Mutating a minibinder against a Rhodobacterales MarR regulator

The target is a MarR family transcriptional regulator from Rhodobacterales.

Target sequence: MTNAHVQEIYDLHSRLGFRLTRLSNLMKARLDKILAPHGLSRLSWCALTGIGLQGITTPSQLADHIGITRQAVSRLLLQMRKNGLVEQSFDTSDGRARRLTLSTYGNEKLALCHPLVDENQQYFASKISQSELHQFNQTIDNLLDGETARLDEV

Starting binder sequence: SSEEMSEEERKRFRKSAKKFAKKLKKLIKRYKKGEITKEEKIEQEKDLIFEFYEDNEDLIENYFPEEYKVYPPAYKKYKKRLKSS

Here is the predicted structure of the unmutated complex.
Amino acid sequence: MTNAHVQEIYDLHSRLGFRLTRLSNLMKARLDKILAPHGLSRLSWCALTGIGLQGITTPSQLADHIGITRQAVSRLLLQMRKNGLVEQSFDTSDGRARRLTLSTYGNEKLALCHPLVDENQQYFASKISQSELHQFNQTIDNLLDGETARLDEV
Amino acid sequence: SSEEMSEEERKRFRKSAKKFAKKLKKLIKRYKKGEITKEEKIEQEKDLIFEFYEDNEDLIENYFPEEYKVYPPAYKKYKKRLKSS
Repeated sequence: MTNAHVQEIYDLHSRLGFRLTRLSNLMKARLDKILAPHGLSRLSWCALTGIGLQGITTPSQLADHIGITRQAVSRLLLQMRKNGLVEQSFDTSDGRARRLTLSTYGNEKLALCHPLVDENQQYFASKISQSELHQFNQTIDNLLDGETARLDEV
Repeated sequence: SSEEMSEEERKRFRKSAKKFAKKLKKLIKRYKKGEITKEEKIEQEKDLIFEFYEDNEDLIENYFPEEYKVYPPAYKKYKKRLKSS
């Protein structure tokens, strides 16, 4: 091992973990700023699209979709119902099945905010070529290989 | 304040938003079934966004705060070219 490798380890700003955390936090901050005037968070946006676009109809499916705990989903859904974004109804004769749907207001927020969220993605993605973005996504997938832990937040 | 939608404007917006969500859901299902490529999904998604903005241009301009208003860059360019031709 050369002295150059040791010196690189000491440089905080060249460290992979620091750089990824900084990028993630900046992307999240921009998205939160875009969504806040609409009364949405990044998590509530993930729930809106999951329920409205991805065929998710139960809290368990939503937890799996977002990658957060069932307890975190329960808190999220409570707030979204209070804000008039989602409805939870009784859809089967067995009395225990609960189905999630978007309210009319939830559908409005989905339609209005979808291009705003796409713009946030394009803001960062446009800094590099499509080929570089593809390669970057492949690298991220390789780094995530074997990482399956659920988080309290994402 | 003076910047709330009328009942008719509200009804139109609700209908348009529901139509957008329904069409986008169908598009995603086709992609998941392998009926279209990722590139085709992205392009058709842009078409749905254009349709929604075109149908609601007046409401979005009137009721969406300027400092947080973001239009897809392609829609802004399309809108300008259409008016100049």

All structures and binding changes here are computed, and none is confirmed by measurement.

1. The first step combines R10→I and F13→W in the binder's first helix, where R10 forms a salt bridge with target E108 and F13 rests against the same glutamate. Given these mutations, predicted binding drops. The variant has no reliable placement on the target. Losing the charge pair or fitting in a larger ring could each be responsible.

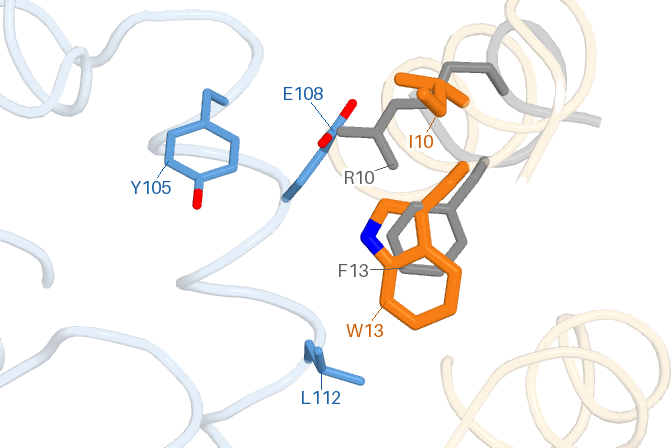
Binder R10→I and F13→W near target Y105, E108 and L112, overlaid on the parent's pose, with old side chains gray, new ones orange and target residues blue. The close-ups each come from a single predicted structure, whose polar contacts are dashed; the text goes by what most predictions agree on, which may be fewer bonds.

2. L24→N changes a first-helix leucine that lies against target L53 and H114. Introducing it is expected to lower binding. No convincing complex emerges, probably because a polar amide is a poor partner for the nonpolar side chain of target L53.

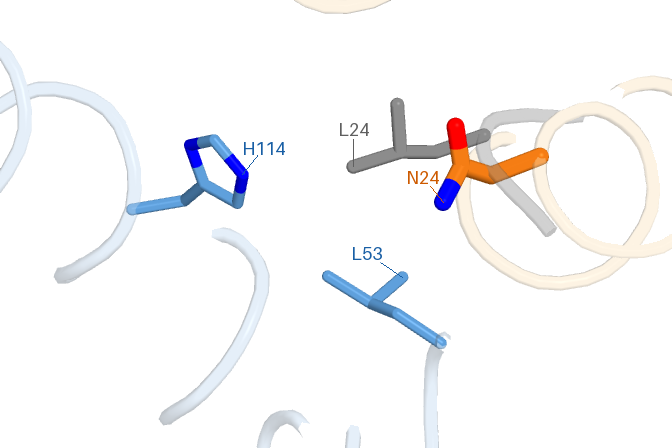
Binder L24→N beside target L53 and H114.

3. F20→N, one turn earlier, replaces a ring that contacts target A111 and H114. The predicted effect on affinity is detrimental. The binder's position becomes uncertain, suggesting that a small polar residue cannot cover this patch as phenylalanine does.

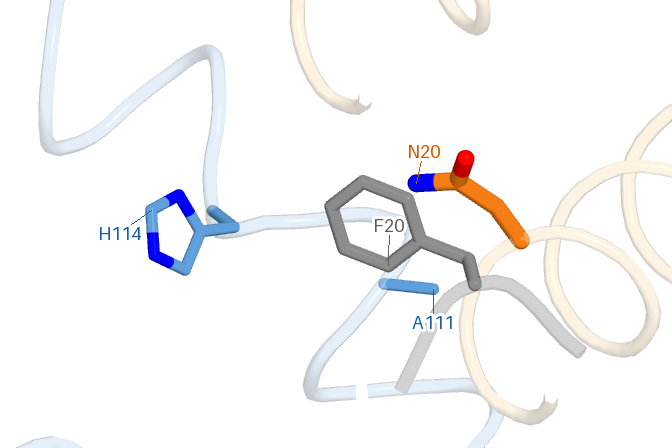
Binder F20→N beside target A111 and H114.

4. F13→S removes the ring against target E108, while Y68→L changes a third-helix residue with no stable target contact. This variant may well bind less tightly than its parent, still the starting design, according to the prediction. It has no dependable pose. The lost F13 contact is the likelier cause, though the mutations are not separated.

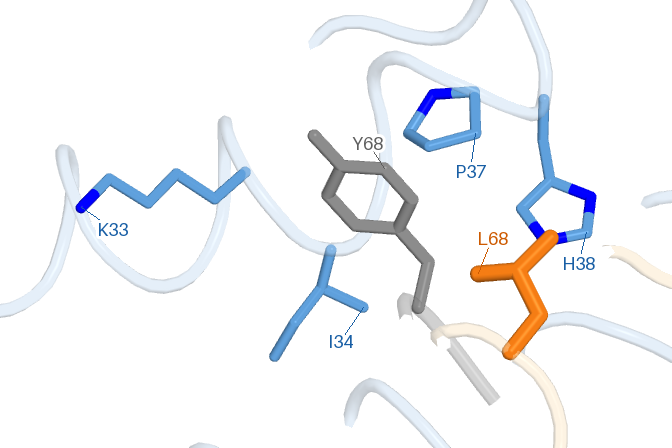
Binder Y68→L with target K33, I34, P37 and H38.

5. S2→I changes a residue in the binder's N-terminal loop that has no lasting target contact, and E45→N removes a second-helix negative charge close to target D118. With both in place, predicted binding rises sharply, and this variant becomes the parent. I2 lies against target E108 and K109, while N45 only grazes target H114. Binder E3 gains a hydrogen bond to target Y105, R10 adds packing against target E108, and I49 reaches target H114, although P72 leaves target P115. Isoleucine plausibly anchors the loop on the carbon stems of the charged side chains, while asparagine may relieve repulsion.

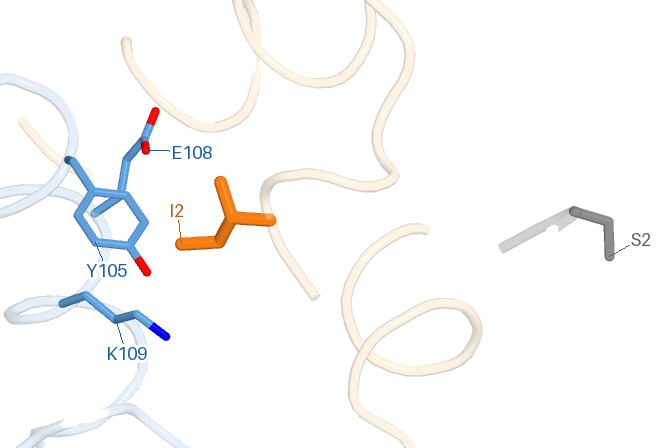
Binder S2→I near target Y105, E108 and K109, with the old binder overlaid on the new pose.

6. F64→M alters a loop residue touching target H38 and L112, and Y71→H alters a third-helix residue now resting on target P115. Given this pair, modelled binding drops steeply. M64 retains only target L112, H71 makes no stable contact, and binder I2 and E3 lose their partners. Both original rings probably cover the surface better than their replacements.

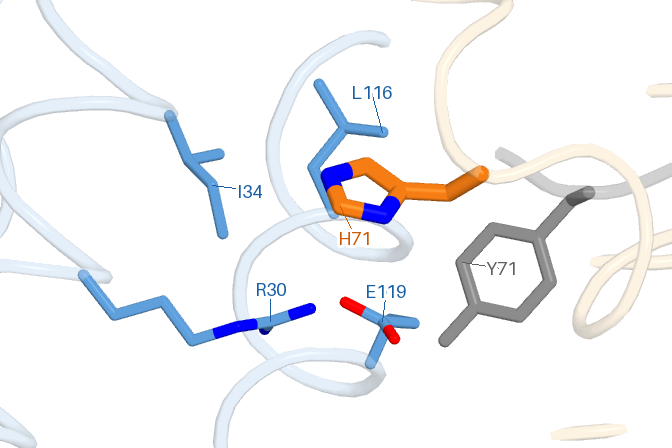
Binder Y71→H with target R30, I34, L116 and E119, the old binder overlaid on the new pose.

7. R14→K exchanges one positive side chain for another where the first helix meets target T104. Introducing it is predicted to lower binding greatly. K14 still touches target T104, but binder I2 and E3 again lose their contacts. The local contacts do not explain so large an effect.

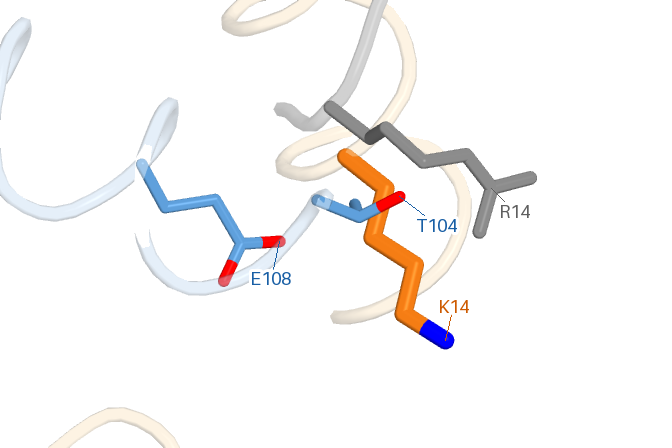
Binder R14→K beside target T104 and E108.

8. R10→E reverses the charge that pairs with target E108, and Y71→K replaces the ring on target P115. The computed effect on affinity is strongly detrimental. No trustworthy pose remains. Repulsion between the two glutamates is a reasonable explanation, but the missing ring may matter as much.

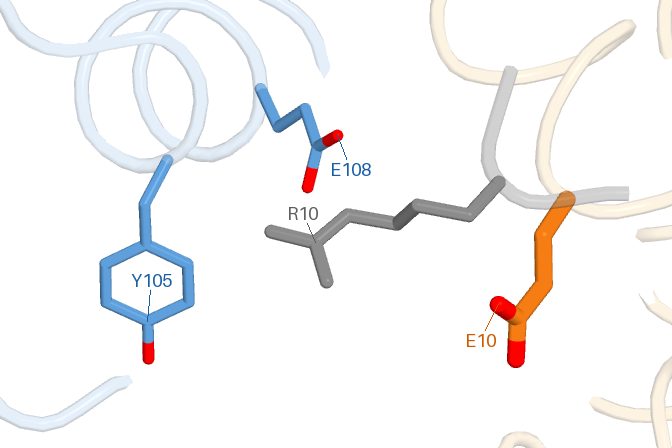
Binder R10→E beside target Y105 and E108.

9. I2→S restores the original serine where isoleucine contacts target E108 and K109. Taken alone, this mutation is predicted to leave the binder far weaker than the parent. The complex cannot be modelled with confidence. Because binder N45 is still present, removing that negative charge appears insufficient for the gain in step 5. The isoleucine seems necessary, and whether N45 also helps remains open.

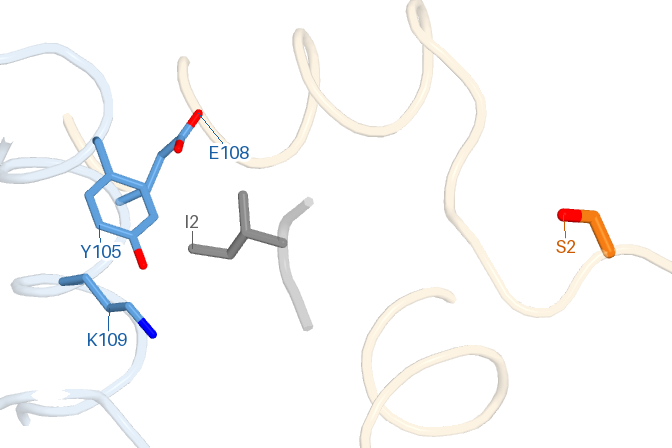
Binder I2→S near target Y105, E108 and K109, overlaid on the parent's pose.

10. Y71→N puts a small amide in place of the ring against target P115. With it in place, predicted binding falls sharply. The variant finds no clear placement. Aromatic rings often stack well against proline, and this single mutation suggests that losing Y71 also contributes in steps 6 and 8.

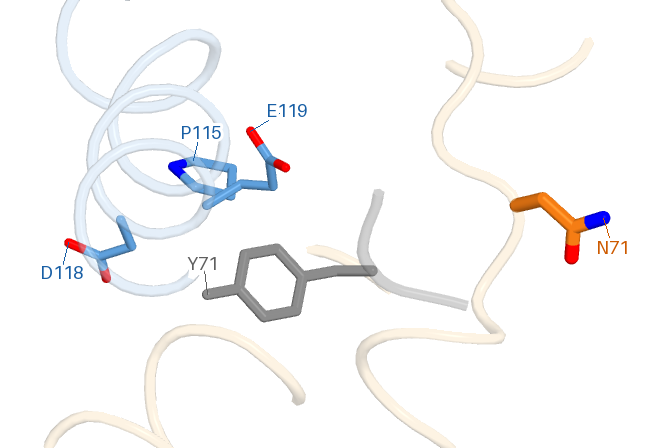
Binder Y71→N near target P115, D118 and E119, overlaid on the parent's pose.

11. F13→Y adds a hydroxyl to a ring that touches target E108 and L112 in this parent. Given that addition, computed binding drops a long way. There is no reliable pose to inspect, but the hydroxyl may lack room or be buried without a hydrogen-bond partner.

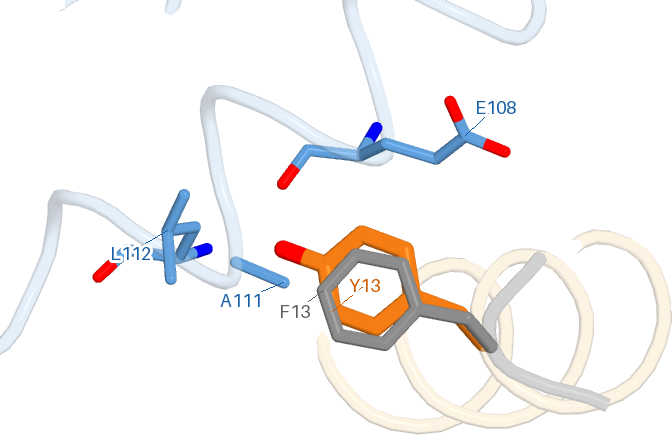
Binder F13→Y near target E108, A111 and L112, overlaid on the parent's pose.

12. E67→Y and Y71→D both alter the third helix. E67 hydrogen-bonds to target H38 and lies against it and L116, while Y71 covers target P115. Introducing the pair is expected to lower binding substantially. Y67 contacts target L112 and L116 and hydrogen-bonds to the L112 backbone, but no longer engages H38. D71 has no stable partner, and binder I49 leaves target H114. The new hydrogen bond apparently cannot repay these losses.

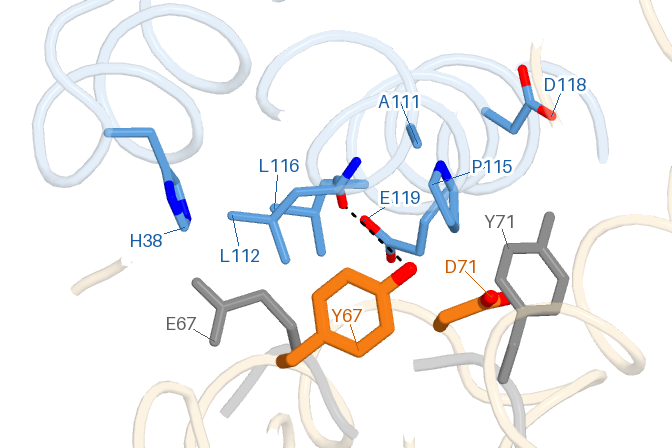
Binder E67→Y and Y71→D with target residues including H38, L112, P115 and L116.

13. E3→Q neutralizes the loop residue that hydrogen-bonds to target Y105, and I49→L reshapes a second-helix side chain against target H114, P115 and D118. The expected effect on affinity is severely detrimental. The binder has no well-defined pose. Although both mutations are conservative, either the lost charge or the altered branching could disturb the fit.

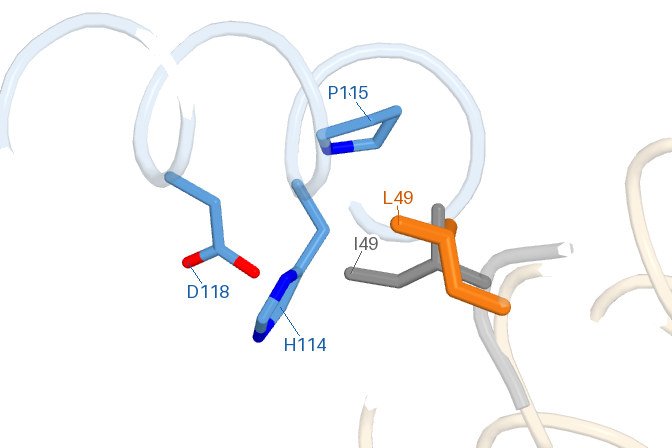
Binder I49→L near target H114, P115 and D118, overlaid on the parent's pose.

14. F64→L replaces the ring against target H38 and L112, and E67→I replaces the glutamate that bonds to target H38 and touches L116. This variant is modelled as binding much less tightly than the parent. L64 keeps only target L112, and I67 touches target H38 and L112 without a hydrogen bond. Binder I2 also loses target K109, and Y71 loses target P115. Aliphatic packing seems a poor substitute for the ring and polar partner around this histidine.

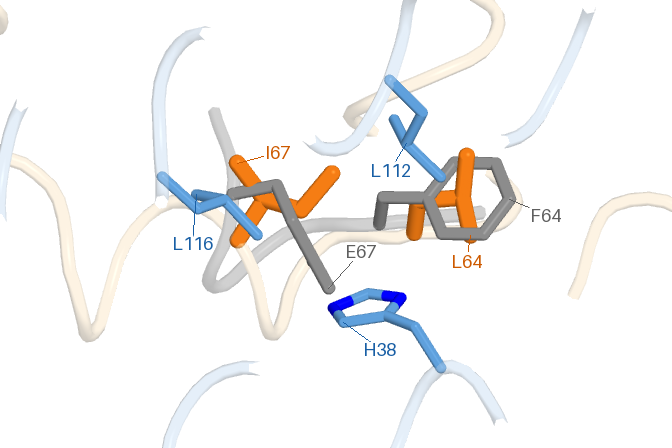
Binder F64→L and E67→I beside target H38, L112 and L116.

15. L24→E puts a charge where leucine meets target L53 and H114. With it in place, predicted binding falls steeply. E24 keeps only target L53, and the binder shifts, losing I2's contact with target K109, E3's bond to target Y105 and R10's packing against target E108. Together with step 2, this points to a preference for a nonpolar side chain.

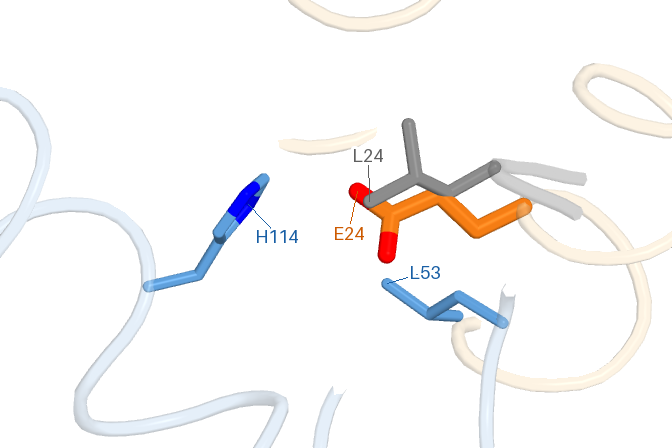
Binder L24→E beside target L53 and H114.

16. A21→G removes a first-helix methyl group that only brushes target L53, N107 and L110. Given this mutation, predicted binding rises, and the variant becomes the parent. G21 lightly touches target N107 and the pose shifts, so that binder A17 and F20 gain contacts with target N107, and K18 with target T104. Glycine usually destabilizes a helix, but here it may let the neighbors settle closer. Binder I2 leaves target E108 and K109, and E3 loses its bond to target Y105, so those particular contacts seem dispensable in this pose.

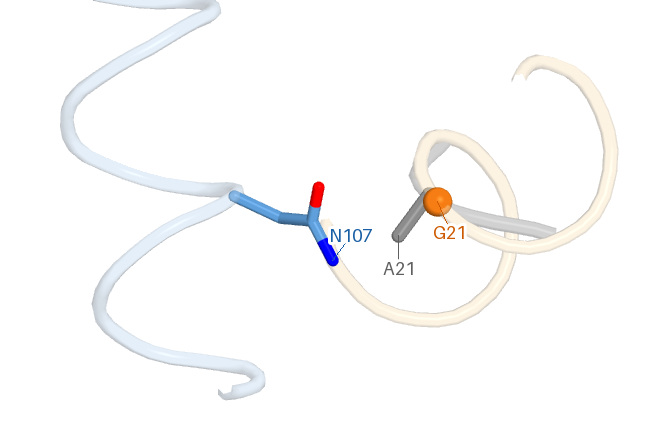
Binder A21→G near target N107, with the old binder overlaid on the new pose.

17. F13→N removes the ring against target E108, and K77→N changes a third-helix residue with no consistent target contact. Introducing both is predicted to lower binding greatly. No credible complex emerges. Loss of the ring is the likelier cause, in keeping with the other F13 variants, though K77→N may contribute.

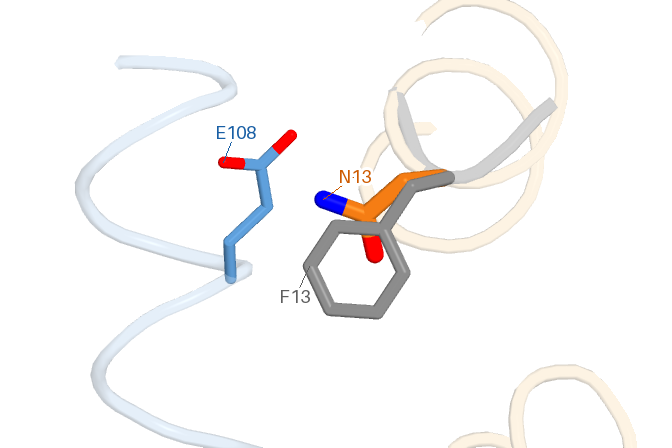
Binder F13→N near target E108, overlaid on the parent's pose.

The best design comes from step 16 and carries S2→I, A21→G and E45→N. It is predicted to bind far better than the starting design, and its interface is modelled with confidence.

Final binder sequence: SIEEMSEEERKRFRKSAKKFGKKLKKLIKRYKKGEITKEEKIEQNKDLIFEFYEDNEDLIENYFPEEYKVYPPAYKKYKKRLKSS

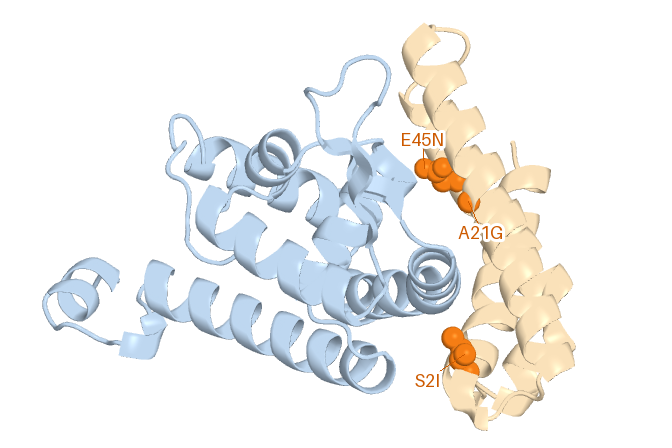
The final complex, with the target pale blue, the binder pale orange and side chains that differ from the start as orange spheres.

The predictions favor a largely nonpolar binder face along the target's T104 to E119 stretch, with a few specific polar partners. On the binder's first helix, that means positive R10 and the unsubstituted ring of F13 at target E108, and arginine rather than lysine at position 14 by target T104. It also means aromatic F20 over target N107, L110 and A111, a minimal residue at 21, and nonpolar L24 against target L53. Isoleucine is preferred to serine at binder position 2, which finally rests on target Y105.

Elsewhere, the predictions favor keeping binder I49 against target H114 and P115, and the ring of F64 and the hydrogen-bonding E67 at target H38. The evidence for these, as for neutral N45, comes only from paired mutations. Binder Y71 is worth retaining, although it is not among the final pose's steady contacts. Binder I28, K41, F52, Y53, I60 and V70 also meet the target but are untested. The predictions argue against polar replacements for the packing residues, a negative charge facing target E108, and assuming that a conservative substitution is harmless.